The target was a eukaryotic hydroxyacylglutathione hydrolase, the enzyme also known as glyoxalase II. Its site combined loops bearing histidines, aspartates and aromatic residues with helices carrying lysines and arginines. The binder was a 125-residue nanobody. All structures and outcomes here were computed rather than measured, and may be mistaken.

Target sequence: MEAVVVPLLSDNYGYLLVDKATREAAAIDPVEPKKVLAAAEENNADIKYVLTTHSHWDHAGGNAEFKRLRPSVTIFGGRGDGADAVDQEVWDDDSLDIGSIKVSVLATPCHTPGHVCYYATAGDDRAVFTGDTLFIGGCGNFNQGTPQMMYDALYTKLGRLPDDTRVYVGHEYTVKNLTFARVVEPDNRAVQEKLAWAEEQRQAGQYTVPSTIGEEKAFNPFMRCHETPVHAYCGTADAVTALATVRERKTAWGRVK

Starting nanobody: QVQLQESGGGLVQAGGSLRLSCTTSGFTFSRYSMSWFRQAPGEEREFVGAIDFDEISTDYADSVKGRFTISRDNAKNTFYLQMNSLKTEDTAVYYCAAREGYSEFLYDPDAHEYWGQGTQVTVSS

This is the structural model for those sequences.
């Protein structure tokens, strides 16, 4: 299977998930429909579905226009999230096929009440589209959720995926996220190396997506709330409390700069 | 042509109140998150507060929290800063800024695509 990265707005990512054999595809979070459709034409992708991660306008706000431009698509979105122009609601363990690609829905409520991630497999090839739940080196804000809900999303759902699963996130936040990750774990070589790489990528005008689940466990402080260095930073050994503390301190740290 | 224009600045005594407005044109206002920044002489721009395009999520710098209130009126394409209990430390040029869509980094000036020219607020003791 093939994932085409489509930069949207200032720092959003949409994607085309394409079955290589049939060229059938899904568009993930196509907030600028014409740009996504141009990318589909360039890649010979036949869009059958829109996969909506959550209801925020910068993800779902293009759905109505996308339907007008391609009336035959089916627009999916998470149950009860209220995403625009959704034809069919999905929830945990629901599935669909894109040619030979198997897509499983992971319910990850927290950032929004109906947030979902889409886990795609084709043979040994694995990818997950995480919207604003998991970022490279970070996680989505959860002011409308709880630390326990984000813990469940990051550890019980995403963290149990195979380590080689490619992670496609909703925003280009990698350098900012890893700059804070270095504050949490200044001696973590995986953080240092990924940050240096991400800085080079951004200076060259290149994307930082995808990462992998295995990589995120090595450098993402929100995925490392069971690790001693994160406990030391947070002053607690409780993983859910540590996750809440990491989130709170990241928010405070960013406001100073 | 995108335009952001601040108004409502002026001279006010400490403890007083002032309301700034930012009128906008040339983009679909309801799709933009809006922020206030300020800059005192010889200092870098400082985040004051932001409101997401959904009108629900607001964020404030600690130095202004509880004293300043941000709001928006999508029907008028206008963004507001209500400043109460003003201090001499609040003396600065105040700028409005805009970016399309959601961002958790609205406190960073580089997250914004468009800027106003600023309005002076002077708080006298």
């Amino acid at each position: 299977m093939e994932a085409v990265v489509v930069p949207l707005l200032s720092d959003n990512y949409g994607y085309l998930l394409v079955d290589k054999a049939t060229r059938e595809a899904a568009a993930i979070d196509p907030v600028e429909p014409k740009k996504v459709l141009a990318a589909a034409e360039e890649n010979n992708a036949d869009i059958k579905y829109v996969l909506t991660t959550h209801s925020h306008w910068d993800h779902a706000g293009g759905n109505a226009e996308f339907k007008r431009l391609r009336p035959s698509v089916t627009i999916f979105g998470g149950r009860g999230d209220g995403a625009d122009a959704v034809d069919q609601e999905v929830w945990d363990d629901d599935s669909l096929d894109i040619g030979s690609i198997k897509v499983s829905v992971l319910a990850t409520p927290c950032h929004t009440p109906g947030h979902v991630c889409y886990y795609a497999t084709a043979g040994d090839d694995r990818a997950v589209f995480t919207g604003d739940t998991l970022f490279i080196g970070g996680c989505g804000n959860f002011n409308q959720g709880t630390p326990q809900m984000m813990y469940d999303a990051l550890y019980t759902k995403l963290g149990r995926l195979p380590d080689d699963t490619r992670v496609y996130v909703g925003h280009e936040y990698t350098v900012k996220n890893l700059t804070f990750a270095r504050v949490v774990e200044p001696d973590n070589r995986a953080v240092q190396e990924k940050l240096a790489w991400a800085e080079e990528q951004r200076q060259a005008g290149q994307y930082t997506v995808p990462s992998t689940i295995g990589e995120e466990k090595a450098f993402n402080p929100f995925m490392r709330c069971h690790e001693t260095p994160v406990h030391a930073y947070c002053g607690t050994a409780d993983a859910v409390t540590a996750l809440a503390t990491v989130r709170e301190r990241k928010t405070a740290w960013g406001r100073v700069k | 042509q995108v335009q952001l224009q601040e108004s409502g600045g002026g001279l006010v005594q400490a403890g007083g109140s002032l309301r700034l407005s930012c009128t906008t044109s040339g983009f679909t206002f309801s799709r933009y998150s809006m922020s206030w920044f300020r800059q005192a002489p010889g200092e870098e721009r400082e985040f004051v507060g932001a409101i997401d395009f959904d009108e629900i999520s607001t964020d404030y710098a600690d130095s202004v929290k509880g004293r300043f209130t941000i709001s928006r009126d999508n029907a008028k394409n206008t963004f507001y800063l209500q400043m109460n209990s003003l201090k001499t430390e609040d003396t600065a040029v105040y700028y409005c800024a805009a970016r399309e869509g959601y961002s958790e980094f609205l406190y960073d000036p580089d997250a914004h695509e468009y800027w106003g020219q600023g309005t002076q607020v002077t708080v006298s003791s």

Numbering runs sequentially along each chain, not by an antibody scheme. Every swap was in the binder, and each variant was compared with the baseline, the best design up to that point.

E104→D and Y107→R changed two CDR3 residues: the glutamate formed salt bridges with target R247 and K250, and the tyrosine lay against target G254. The pair was predicted to destabilize the complex. D104 kept both bridges, but R107 shifted to target A252, and binder D59 lost its bridge to target R255. An arginine may have been unwelcome beside this basic helix, though its effect was not isolated.

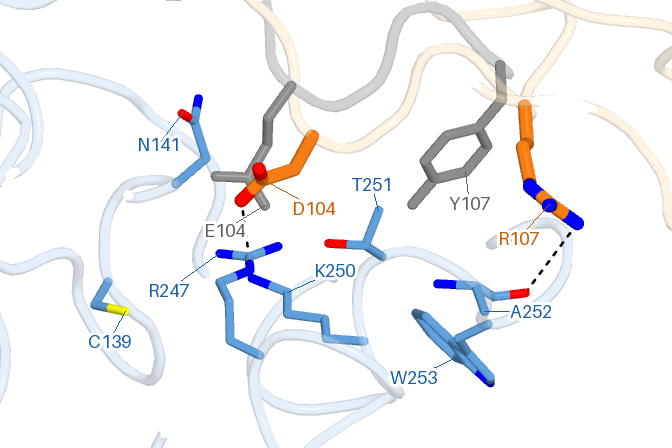
E104→D and Y107→R near target R247, K250 and A252, with old side chains gray, new ones orange and target residues blue. Only one of the repeated predictions is pictured each time, with dashes for its possible hydrogen bonds; some don't hold up in repeat predictions, and the text doesn't count them.

F105→P replaced a CDR3 ring that rested on target Y173 and K176. Strong destabilization was predicted, and the binder could not be placed reliably. Proline probably removed useful packing and may also have distorted the loop.

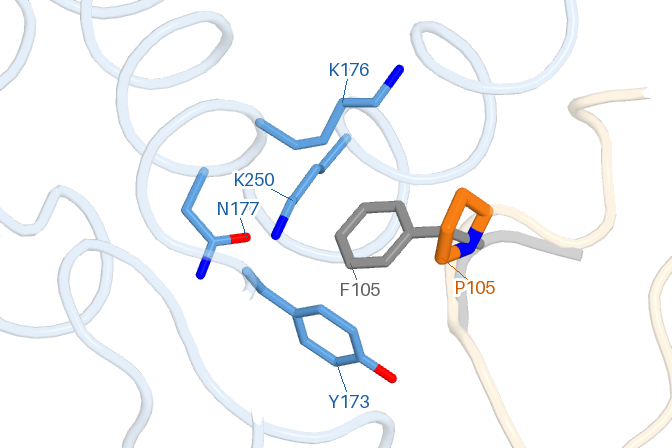
F105→P beside target Y173, K176, N177 and K250.

R31→H in CDR1 and F53→S in CDR2 altered two residues that both leaned on target W57. Together they were predicted to stabilize the complex, and both entered the baseline. H31 kept the packing and added a hydrogen bond to the tryptophan, while S53 made no lasting contact. A compact polar ring may have suited this spot, but either swap could have supplied the gain.

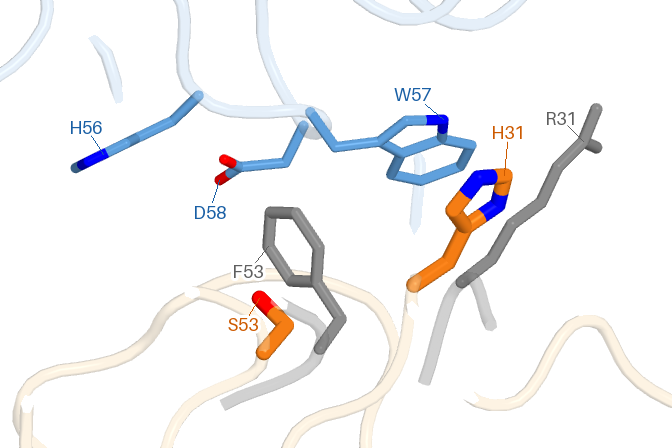
R31→H and F53→S around target H56, W57 and D58.

D59→V removed the CDR2 carboxylate paired with target R255, and Y107→T shortened the residue over target G254. This variant was predicted to destabilize the complex severely. Both new side chains touched target R255, and T107 hydrogen-bonded to the backbone of target G254. These contacts apparently could not replace a salt bridge and a broad aromatic face.

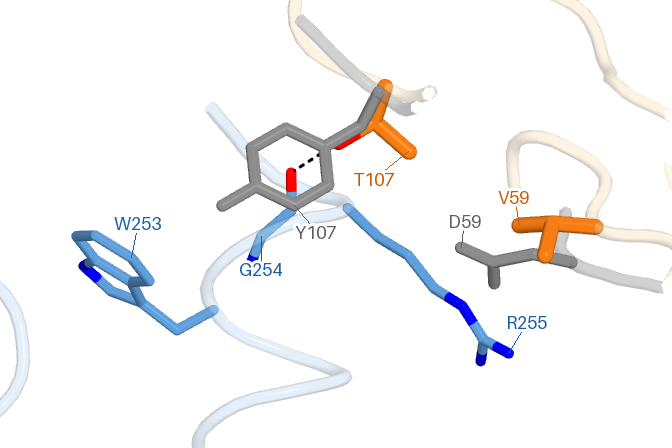
Y107→T and D59→V with target W253, G254 and R255.

I56→Q changed a CDR2 residue lying against target Q144, while G101→N added a side chain where CDR3 had grazed target D58. The complex was predicted to be destabilized. Q56 held no steady contact, whereas N101 met target L9, W57 and D58 and hydrogen-bonded to target N12. Losing the isoleucine's packing or the glycine's backbone freedom may have outweighed those additions.

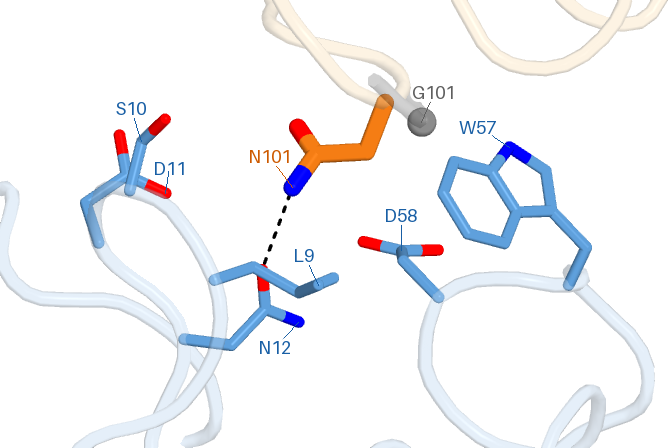
G101→N among target L9, N12, W57 and D58.

D59→G and G101→R revisited the partner of target R255 and the glycine near target D58. The prediction was a large destabilization, with no dependable binding geometry. Arginine may have been too bulky for the target's histidine-rich pocket, although the loss of the aspartate could also have contributed.

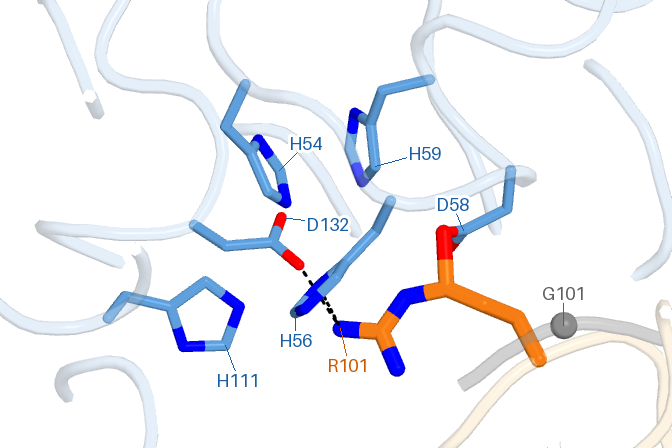
G101→R near target H54, H56, D58, H59 and H111.

A111→D and E113→L lay late in CDR3, where the alanine had no regular partner and the glutamate only brushed target S10. They were predicted to stabilize the complex and were carried forward. L113 still only brushed the serine, and D111 sat near the like charge of target D11, so the local contacts did not explain the gain. It may have been indirect, since binder E100 gained a hydrogen bond to target S10 and binder Y102 settled against target H56.

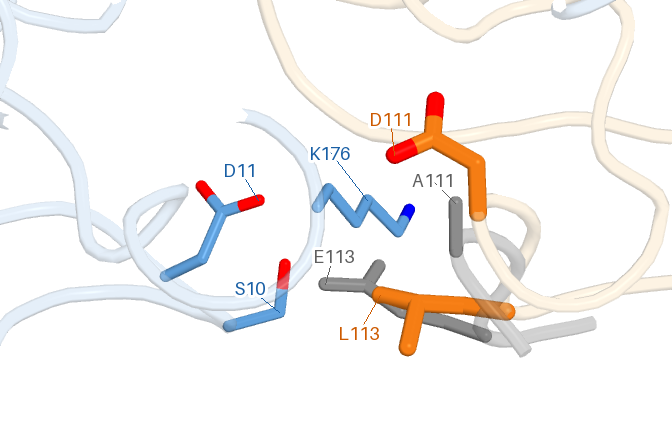
A111→D and E113→L with target S10, D11 and K176.

D59→S took away the charge facing target R255, and Y107→F removed the hydroxyl from a ring that now covered target G254 and R255. Modelling indicated that the pair would destabilize the complex. S59 had no stable partner, and F107 lay on target G254 and K257. Both positions had let go of target R255, a plausible cause, though contacts with target N143 and H111 also disappeared.

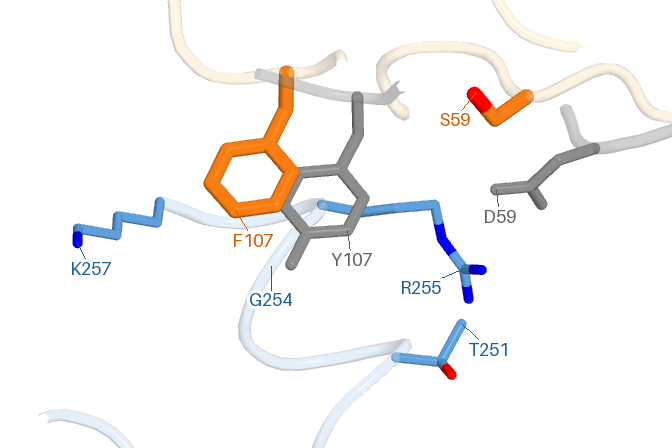
Y107→F and D59→S beside target G254, R255 and K257.

E100→R reversed the charge of a CDR3 residue that lay against target L9 and W57 and hydrogen-bonded to the side chain and backbone of target S10. The swap was predicted to destabilize the complex. Arginine preserved the packing but not the hydrogen bonds, suggesting that the carboxylate mattered as an acceptor.

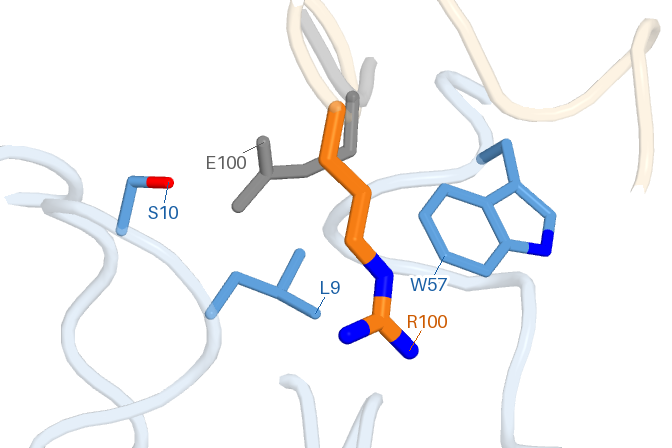
E100→R with target L9, S10 and W57.

Y102→K and F105→L replaced two CDR3 rings, the first against target H56, H111 and N141, the second against target Y173 and K176. This combination was predicted to destabilize the complex greatly, and no trustworthy arrangement emerged. Flexible or branched side chains probably fitted these surfaces less well than flat rings, but the cost could not be divided between the swaps.

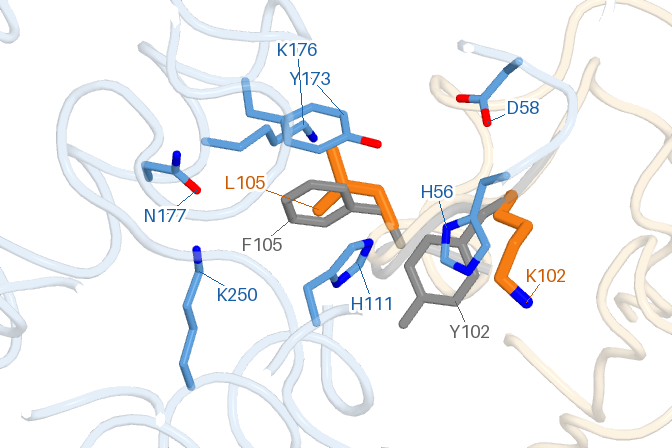
Y102→K and F105→L near target H56, H111, Y173 and K176.

R99→G deleted the CDR3 side chain that formed a salt bridge with target D11. Destabilization was predicted. Glycine made no steady contact, binder S57 lost a hydrogen bond to target N143, and binder Y102 left target H111. These wider losses suggested that glycine had loosened the loop.

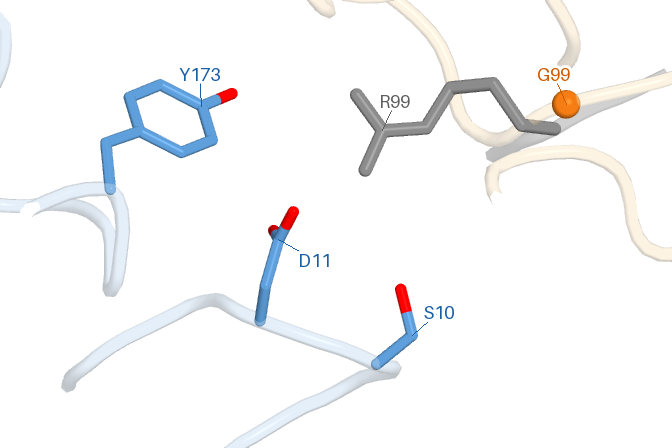
R99→G beside target S10, D11 and Y173.

D59→E lengthened the acid paired with target R255, and F105→Y added a hydroxyl to the ring on target Y173 and K176. Predicted stability was about the same, so the baseline stood. E59 lost the bridge, while Y105 kept the ring's packing and added hydrogen bonds to target N177 and K250. A loss and a gain may have cancelled, or both may have been small.

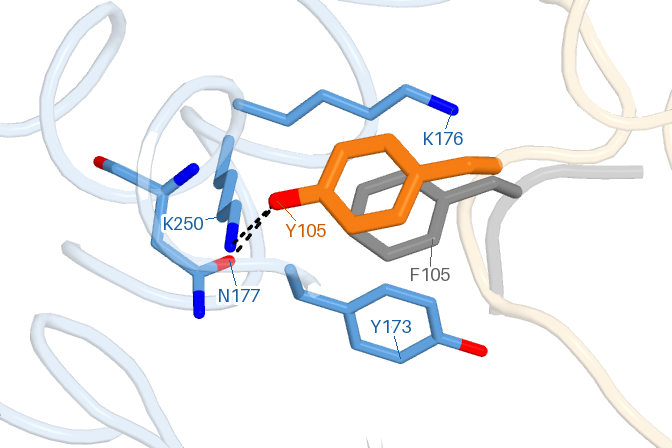
F105→Y among target Y173, K176, N177 and K250.

F105→E put an acid in place of that same ring on target Y173 and K176. It was predicted to destabilize the complex sharply. E105 held only the tyrosine contact, and neighbouring binder E104 lost its bridge to target K250. Despite the nearby lysines, this position seemed to need aromatic surface more than negative charge.

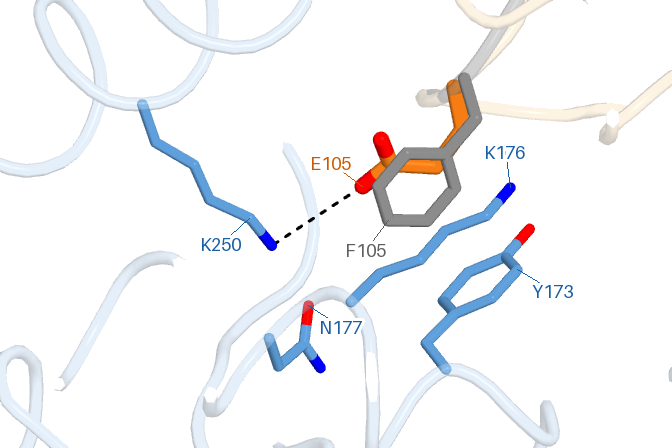
F105→E with target Y173, K176, N177 and K250.

D52→N neutralized a CDR2 residue that had no persistent contact with the target. The swap was predicted to stabilize the complex and joined the baseline. N52 also lacked a target partner, but the backbone of binder Y102 gained a hydrogen bond to target D58. Removing the charge may have helped CDR3 seat itself.

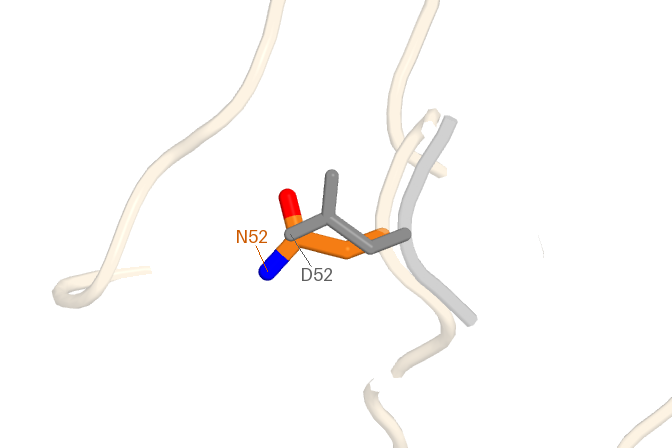
D52→N, with no target residue near enough to be drawn.

D108→N turned the CDR3 acid bridging to target K176 into an amide. The modelled complex was about as stable as before, and the swap was not kept. N108 only skimmed the lysine, but binder D111 took up a salt bridge with it, which probably compensated.

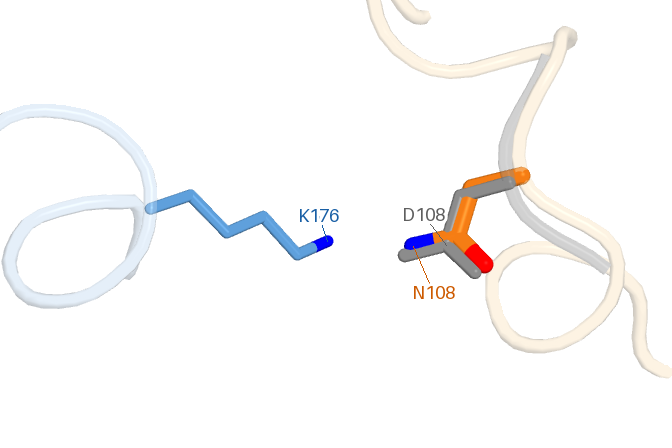
D108→N beside target K176.

S57→T added a methyl group to a CDR2 residue in marginal contact with target N143. It left predicted stability essentially unchanged, and serine stayed. Threonine sat more fully against the asparagine, but the added surface was presumably too small to matter.

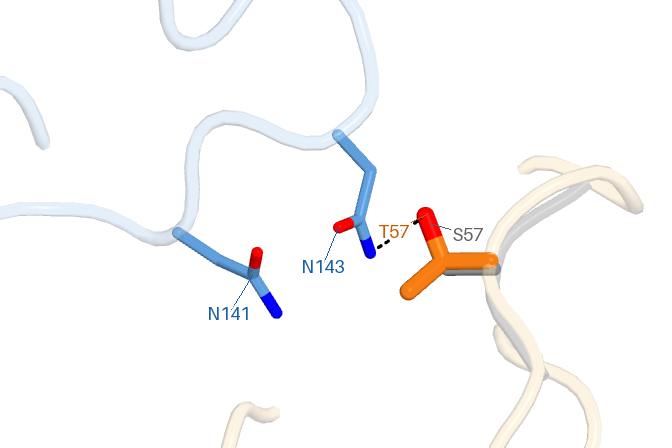
S57→T near target N141 and N143.

R99→Q exchanged the arginine paired with target D11 for a neutral polar residue. It was predicted neither to stabilize nor to destabilize the complex appreciably, and arginine was retained. Q99 hydrogen-bonded to target S10 and binder D111 bridged to target K176, while binder E100 lost contacts with target S10 and W57. Set beside the glycine variant, this suggested that a long polar side chain mattered more here than the charge.

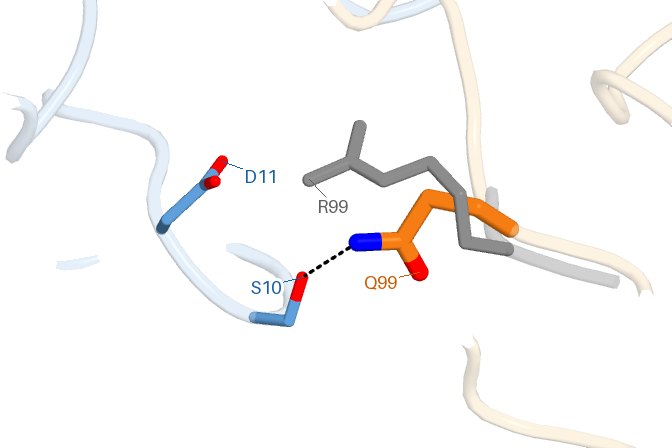
R99→Q with target S10 and D11.

The best design overall carried R31→H, D52→N, F53→S, A111→D and E113→L. It was predicted to form a far more stable complex than the starting nanobody, with a confidently modelled interface.

Final nanobody: QVQLQESGGGLVQAGGSLRLSCTTSGFTFSHYSMSWFRQAPGEEREFVGAINSDEISTDYADSVKGRFTISRDNAKNTFYLQMNSLKTEDTAVYYCAAREGYSEFLYDPDDHLYWGQGTQVTVSS

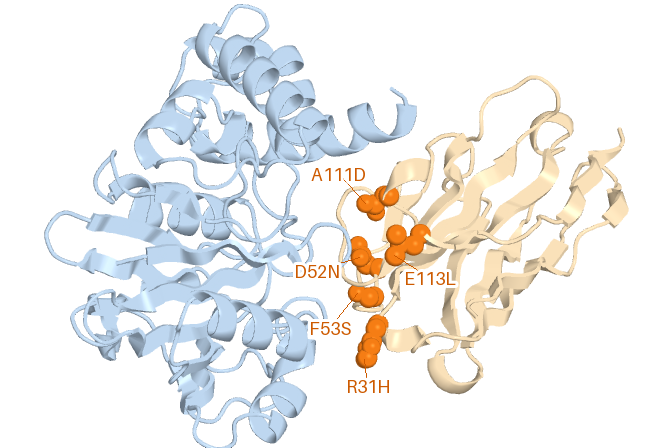
The whole final complex, with the target pale blue, the binder pale orange and side chains that differ from the start as orange spheres.

The predictions favored an interface carried by CDR3 aromatics and acids. The clearest preference was for a ring at binder position 105, phenylalanine or possibly tyrosine, against target Y173 and K176. Binder E100 was favored as a hydrogen-bond partner for target S10, and position 99 accepted arginine or glutamine. Paired swaps gave less certain support for keeping binder Y102 against the target's histidines, binder Y107 and D59 at target R255, and glycine at binder position 101. Binder E104 faced target R247 and K250, and an acid at binder position 108 or 111 could serve target K176. Outside CDR3, the favored binder had asparagine at 52 and, together with S53, H31 against target W57.

The predictions argued against proline or glutamate at binder position 105, arginine at 100 and glycine at 99. They also disfavored the combinations that enlarged binder G101, removed the ring at 102 or 107, or left position 59 without an acid, even where new contacts appeared.